User: A proline sits amid a largely helical patch on my target, an Abi-like protein from Pseudomonadota. How does this nanobody meet that patch?

Target: MILIFQMMPMNWSDLEKHFSSARLSRYRASCAGDEVKAATAYVNNMLLAEAMMPMLSVLEIALKNGIHRRLSALYHRADWWEAWASDQAFAWQSREVASAKNKLQRRSEAATTDKIVAELAFGFWSSLFNGSFQTVLWKDLRLVFPRCPKHQRKRQTISSALNLIRNLRNRVFHHEQLLWLTPSLLDLHMKGTEVIGWLDPQLVPWLAQYDRLPATWAISQGYGFG

Starting nanobody: QVQLVESGGGVVQPGRSLRLSCAASGFTGDVFYMGWYRQAPGKQRELVASIMVDVGVKNYADSVKGRFTISRDNSKNTMYLQMNSLKPEDTAVYYCATILKGRGRPKLYWGQGTQVTVSS

Structure prediction before any mutation:
Amino acid sequence: MILIFQMMPMNWSDLEKHFSSARLSRYRASCAGDEVKAATAYVNNMLLAEAMMPMLSVLEIALKNGIHRRLSALYHRADWWEAWASDQAFAWQSREVASAKNKLQRRSEAATTDKIVAELAFGFWSSLFNGSFQTVLWKDLRLVFPRCPKHQRKRQTISSALNLIRNLRNRVFHHEQLLWLTPSLLDLHMKGTEVIGWLDPQLVPWLAQYDRLPATWAISQGYGFG
Amino acid sequence: QVQLVESGGGVVQPGRSLRLSCAASGFTGDVFYMGWYRQAPGKQRELVASIMVDVGVKNYADSVKGRFTISRDNSKNTMYLQMNSLKPEDTAVYYCATILKGRGRPKLYWGQGTQVTVSS
């Protein structure tokens, strides 16, 4: 995408009219009150959110399909969640499946297994790595990450990594600032790419062909250079 | 302390070539990303070419594809930008950038820039 000329800046009051002073206040404060720099930072934040989408998309889709394959094998059925229907340990998960089915019905879509898998949110998939499922699921779910090094392939390590990505995903989709995170957006993006490599290392160079995050990050940081 | 030093800039006629170098010093750890950026007067800094070092994937701006080549000397901490078929539109200050992943968190570093001027 070409930003031809930076030529059509909105003034700060127009930005506040449409995006609120509350939302914009962090950008202004972080730029020492310089409204031109703050407006640029706001635009850079949108570009960073855009650049995060390939990594987030690849990770979420590959993860859920990997889990789907392992649980289908474990329970010997594609609708493996049905094995949980009377098990109180999975009550929350069963409610999430019911919600997904209801959403599909409201859209006049058949609740096939593939559509249910696609409808379930990232939080559903990451919850399967919680400590309460160590005994029941971890032995099989560790196989979703065949290239995770043995010393790192522990339920708690995987769960923590997935929770970091879930929180990042939520920030991106809620349009929150990404410029001044600790750990940094760059750090979190590299963690997500590492998790992708644990699933299948061939995905990493493939994703890199479309991954604009390092360059977008560099531009967003270089803007405040001297 | 980490330093990036660009060299190889200059004044050339359209159609000619230049080779920019970026020498990195003062760090320990792995280079994750290396990139060349440029900034013309009155314009925003833009990506020219980059390499994701651990997977070897290179990316180029559309305006330089087929004319510019990014490369790295694995035995040295040096990155290059070979610029062929230069156009007046390539006139800018060129900056190298590197993301280093040592024992700590990844961090971005910039060079001070080298001027490239393409004029007849």
């Amino acid at each position: 995408m070409i930003l031809i000329f930076q030529m059509m800046p909105m003034n700060w009051s127009d930005l506040e009219k449409h995006f609120s002073s509350a939302r914009l206040s962090r950008y202004r404060a972080s730029c020492a009150g310089d409204e031109v720099k703050a407006a640029t930072a706001y635009v850079n934040n949108m570009l960073l959110a855009e650049a995060m989408m390939p990594m987030l998309s690849v990770l979420e889709i590959a993860l859920k399909n990997g889990i789907h394959r392992r649980l289908s094998a474990l329970y010997h059925r594609a609708d493996w969640w049905e094995a949980w229907a009377s098990d109180q340990a999975f009550a929350w998960q069963s409610r999430e499946v019911a919600s997904a089915k209801n959403k599909l019905q409201r859209r006049s879509e058949a609740a096939t297994t593939d559509k249910i898998v696609a409808e379930l949110a990232f939080g559903f998939w990451s919850s399967l790595f919680n400590g309460s499922f160590q005994t029941v699921l971890w032995k099989d779910l560790r196989l979703v990450f065949p290239r995770c090094p043995k010393h790192q392939r522990k339920r708690q390590t995987i769960s923590s990594a997935l929770n970091l990505i879930r929180n990042l995903r939520n920030r991106v989709f809620h349009h929150e600032q990404l410029l001044w995170l600790t750990p940094s957006l760059l750090d979190l993006h590299m963690k997500g790419t590492e998790v992708i490599g644990w699933l299948d290392p061939q995905l990493v160079p493939w994703l890199a062909q479309y991954d604009r995050l390092p360059a977008t990050w560099a531009i967003s940081q270089g803007y405040g250079f001297g | 302390q980490v330093q990036l030093v660009e060299s190889g800039g200059g004044v050339v006629q359209p159609g000619r070539s230049l080779r920019l170098s970026c020498a990195a010093s003062g760090f320990t750890g792995d280079v994750f990303y290396m990139g060349w950026y440029r900034q013309a007067p009155g314009k925003q800094r833009e990506l020219v070419a980059s390499i994701m070092v651990d997977v070897g994937v290179k990316n180029y701006a559309d305006s330089v594809k087929g004319r510019f080549t990014i490369s790295r000397d694995n035995s040295k901490n040096t990155m290059y930008l070979q610029m062929n078929s230069l156009k007046p539109e390539d006139t800018a200050v060129y900056y190298c950038a590197t993301i280093l992943k040592g024992r700590g968190r990844p961090k971005l570093y910039w060079g001070q820039g080298t001027q490239v001027t393409v004029s007849s």

Reply: That proline, target P214, lies against binder Y33 and M52. CDR2 also covers target P205, A208 and Q209, CDR3 reaches L186, D187 and M190, and the framework rests around A215 and A218. Numbering is sequential along each chain, with no antibody scheme. All structures and effects here are computed predictions, unverified by measurement.

User: After the binder replacement N59->P, how well does it bind?

Reply: Probably less well, so the starting design remains the current lead. N59 grazes target A208, Q209 and R212, while proline makes no lasting contact. Losing these light touches may matter, or proline may strain the backbone.

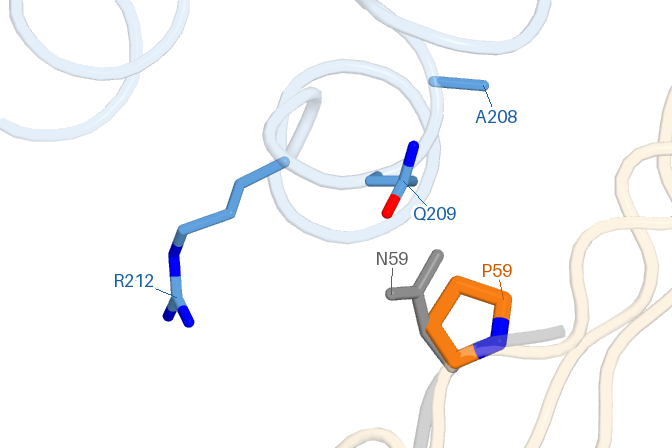
N59->P is shown near target A208, Q209 and R212, with the old side chain gray, the new one orange and the target blue. Only one of the repeated predictions is pictured each time, with dashes for its possible hydrogen bonds; the text goes by what most predictions agree on, which may be fewer bonds.

User: Does the I99->L variant bind less well than the current lead?

Reply: Yes, far less well in the prediction, and it is dropped. Leucine keeps isoleucine's contact with target L186 and adds P214. Binder W110 gains target Y223, while binder R105 loses P183. These contacts do not explain so large a decline.

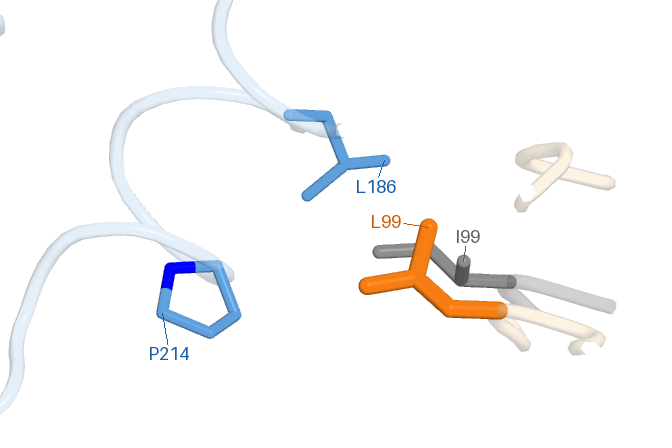
I99->L is shown with target L186 and P214.

User: Does Y33->R raise, lower or preserve binding?

Reply: It lowers predicted binding, so tyrosine stays. Arginine still touches target P214 and forms a salt bridge with D211, but binder M52 loses both residues. The new charge pair may not repay the packing it disturbs.

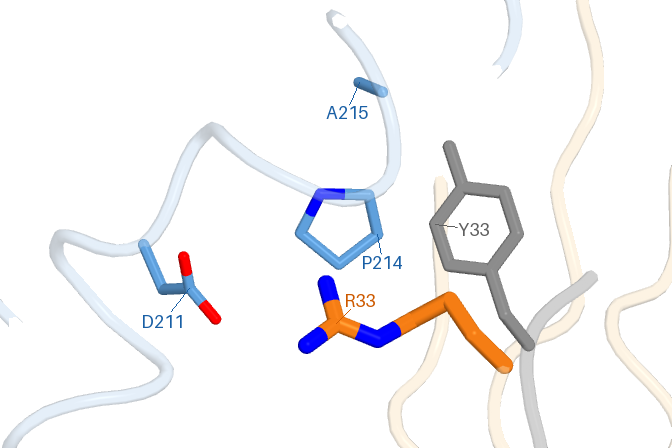
Y33->R is shown with target D211, P214 and A215.

User: How well does it bind after R105->K?

Reply: Probably about as well as before, and the current lead stands. Arginine lies against target P183 and forms a salt bridge with D187, whereas lysine only brushes D187. Either that bridge contributes little, or a new contact between binder R45 and target F225 compensates.

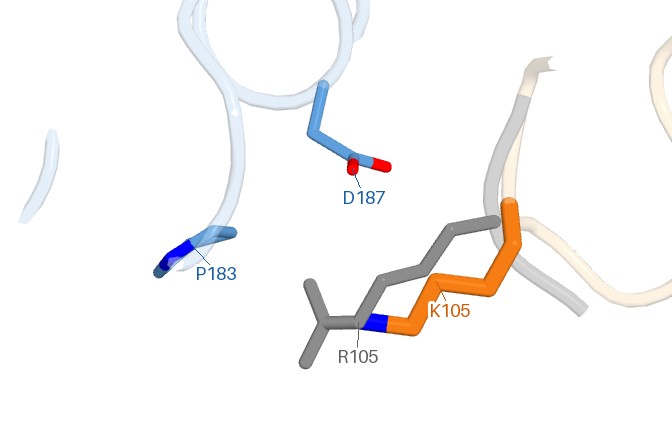
R105->K is shown with target P183 and D187.

User: Does M52->W weaken binding?

Reply: No, modelled binding is about the same, and the replacement is not kept. Tryptophan retains methionine's contacts with target A208, D211 and P214, adds H189 and hydrogen-bonds to the A208 backbone. Binder I99 also gains P214, but binder R105 and W110 lose target P183 and G222 respectively, perhaps cancelling the gains.

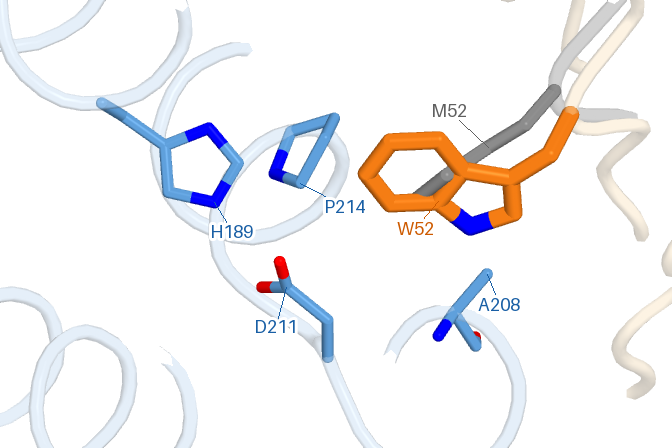
M52->W is shown with target H189, A208, D211 and P214.

User: Do F32->R and V57->L together raise, lower or preserve binding?

Reply: They sharply lower predicted binding, and both are discarded. In the current lead, F32 rests on target M190, and V57 on target P205, A208 and Q209. The variant cannot be placed reliably, so its contacts are unknown, and this trial cannot apportion the loss.

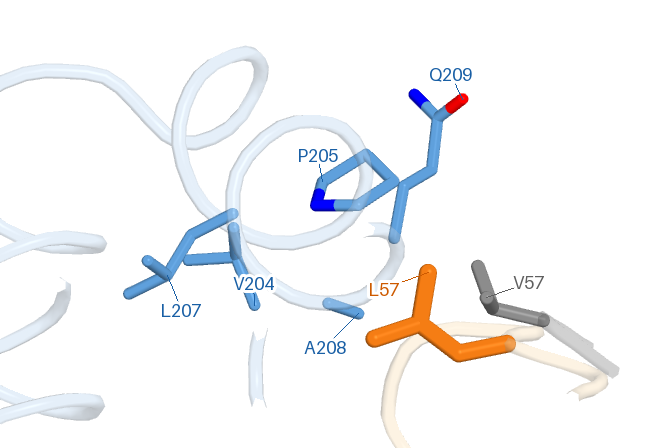
V57->L is shown overlaid on the earlier design's pose, with target V204, P205, L207, A208 and Q209.

User: After M52->F, how well does it bind?

Reply: Probably better than before, and this becomes the current lead. Phenylalanine meets the same target residues as methionine, A208, D211 and P214, and binder I99 gains P214. A rigid ring may fit here more snugly than flexible methionine, without tryptophan's extra bulk.

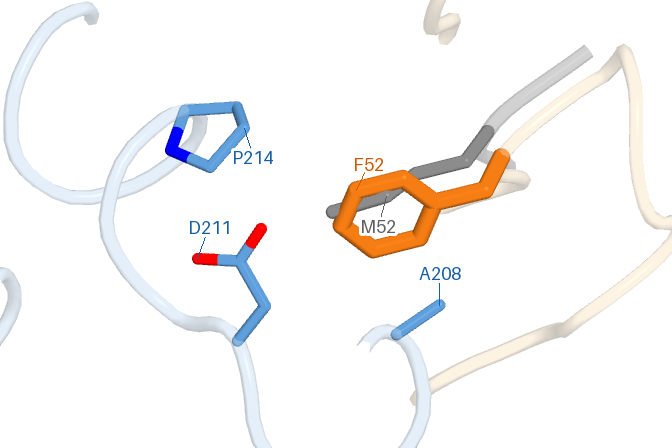
M52->F is shown with target A208, D211 and P214.

User: Does adding V57->H make it bind less well?

Reply: Yes, binding is predicted to weaken, so valine stays. Histidine keeps target A208 and Q209 but loses P205, and binder L47 parts from target A215. A polar ring seems a poorer match for the proline's nonpolar surface.

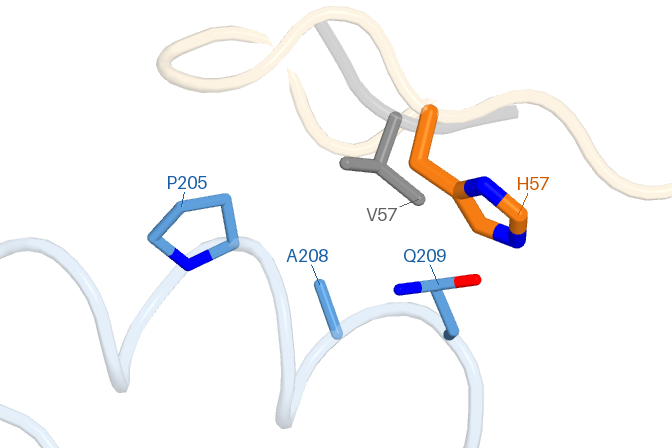
V57->H is shown with target P205, A208 and Q209.

User: Does V57->F raise, lower or preserve binding?

Reply: It greatly lowers expected binding and is set aside. Phenylalanine also keeps target A208 and Q209 while losing P205. Since a nonpolar ring fares badly too, valine's compact shape probably matters more than hydrophobicity alone.

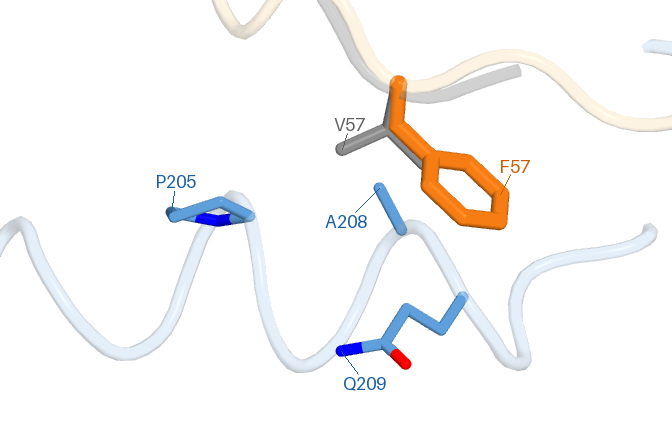
V57->F is shown with target P205, A208 and Q209.

User: How well does it bind with Y33->F and R105->Q together?

Reply: Probably better, and both join M52->F in the current lead. F33 sheds the hydroxyl but covers target P214 and A215, as tyrosine does in the preceding lead. Q105 trades arginine's packing against target D187 for light touches on T182, P183, S184 and D187. Elsewhere, binder F32 reaches target P214, binder Y37 hydrogen-bonds to the target A215 backbone, and binder R45 meets target Y223. This trial cannot credit either replacement alone.

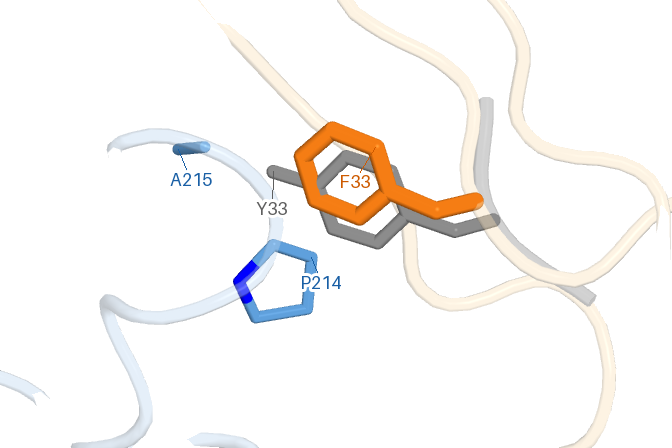
Y33->F is shown with target P214 and A215.

User: Does the L108->Y variant bind less well than the current lead?

Reply: Yes, much less well as modelled, so leucine stays. Leucine touches target A218 and Q221, while tyrosine keeps only A218. The larger ring may be hard to accommodate against this helix.

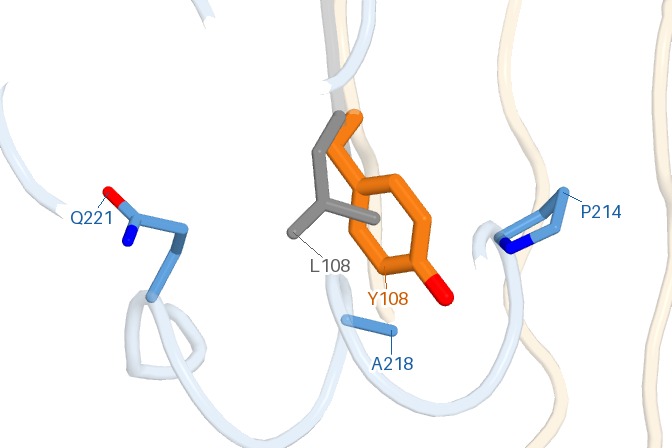
L108->Y is shown with target P214, A218 and Q221.

User: Does P106->S raise, lower or preserve binding?

Reply: It raises predicted binding and enters the current lead. Proline simply rests against target L186, D187 and M190. Serine keeps L186 and M190 and hydrogen-bonds to D187 through both backbone and side chain. Proline has neither a backbone NH nor a hydroxyl to offer a carboxylate, which plausibly explains the gain.

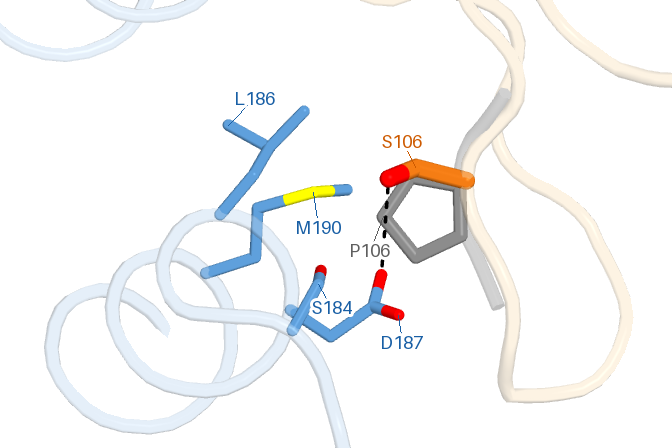
P106->S is shown with target S184, L186, D187 and M190.

User: After G104->Y, how well does it bind?

Reply: Probably about as well as before, so glycine is retained. Glycine skims target D187, and tyrosine finds no stable partner, suggesting that the ring points into solvent. Binder R45 loses its packing against target Y223 at little apparent cost.

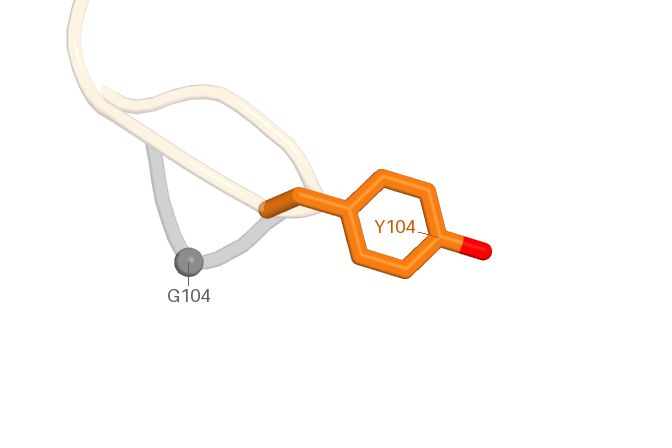
G104->Y is shown with no target residue near enough to draw.

User: Does the L108->V variant bind less well?

Reply: No, it is expected to bind about as well, and the current lead is unchanged. Valine keeps target A218 but loses Q221, and binder S106 loses target L186. Tyrosine at 108 also loses Q221, so its penalty more likely reflects bulk or polarity than that missing contact.

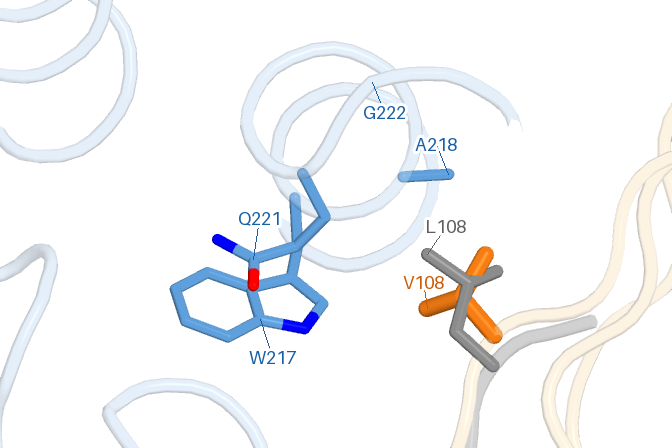
L108->V is shown with target W217, A218, Q221 and G222.

User: Which design comes out best overall?

Reply: The one carrying Y33->F, M52->F, R105->Q and P106->S. It is predicted to bind far better than the start, with a confidently modelled interface.

Final nanobody: QVQLVESGGGVVQPGRSLRLSCAASGFTGDVFFMGWYRQAPGKQRELVASIFVDVGVKNYADSVKGRFTISRDNSKNTMYLQMNSLKPEDTAVYYCATILKGRGQSKLYWGQGTQVTVSS

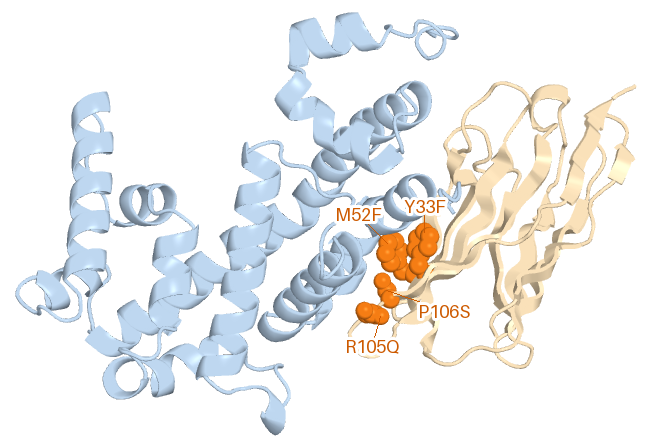
The whole final complex is shown with the target pale blue, the binder pale orange and the side chains that differ from the start as orange spheres.

User: What does this target want from a binder?

Reply: The predictions favor a nonpolar cluster around target P214, formed by binder F32, F33, F52 and I99. They favor compact valine at binder 57 against target P205, and serine at binder 106 donating hydrogen bonds to target D187. Binder 108 suits a modest aliphatic side chain, leucine or valine, against target A218. Framework Y37, R45, L47 and W110 extend the interface from target A215 to Y223, though no trial tests them directly. Binder 104 and 105 appear more tolerant, and 105 need not be charged.

In the binder, the predictions argue against rings at 57, tyrosine at 108, proline at 59, arginine at 33 despite its salt bridge, and even the conservative leucine at 99. Overall, they favor side chains that fit the local shape over those that merely add contacts.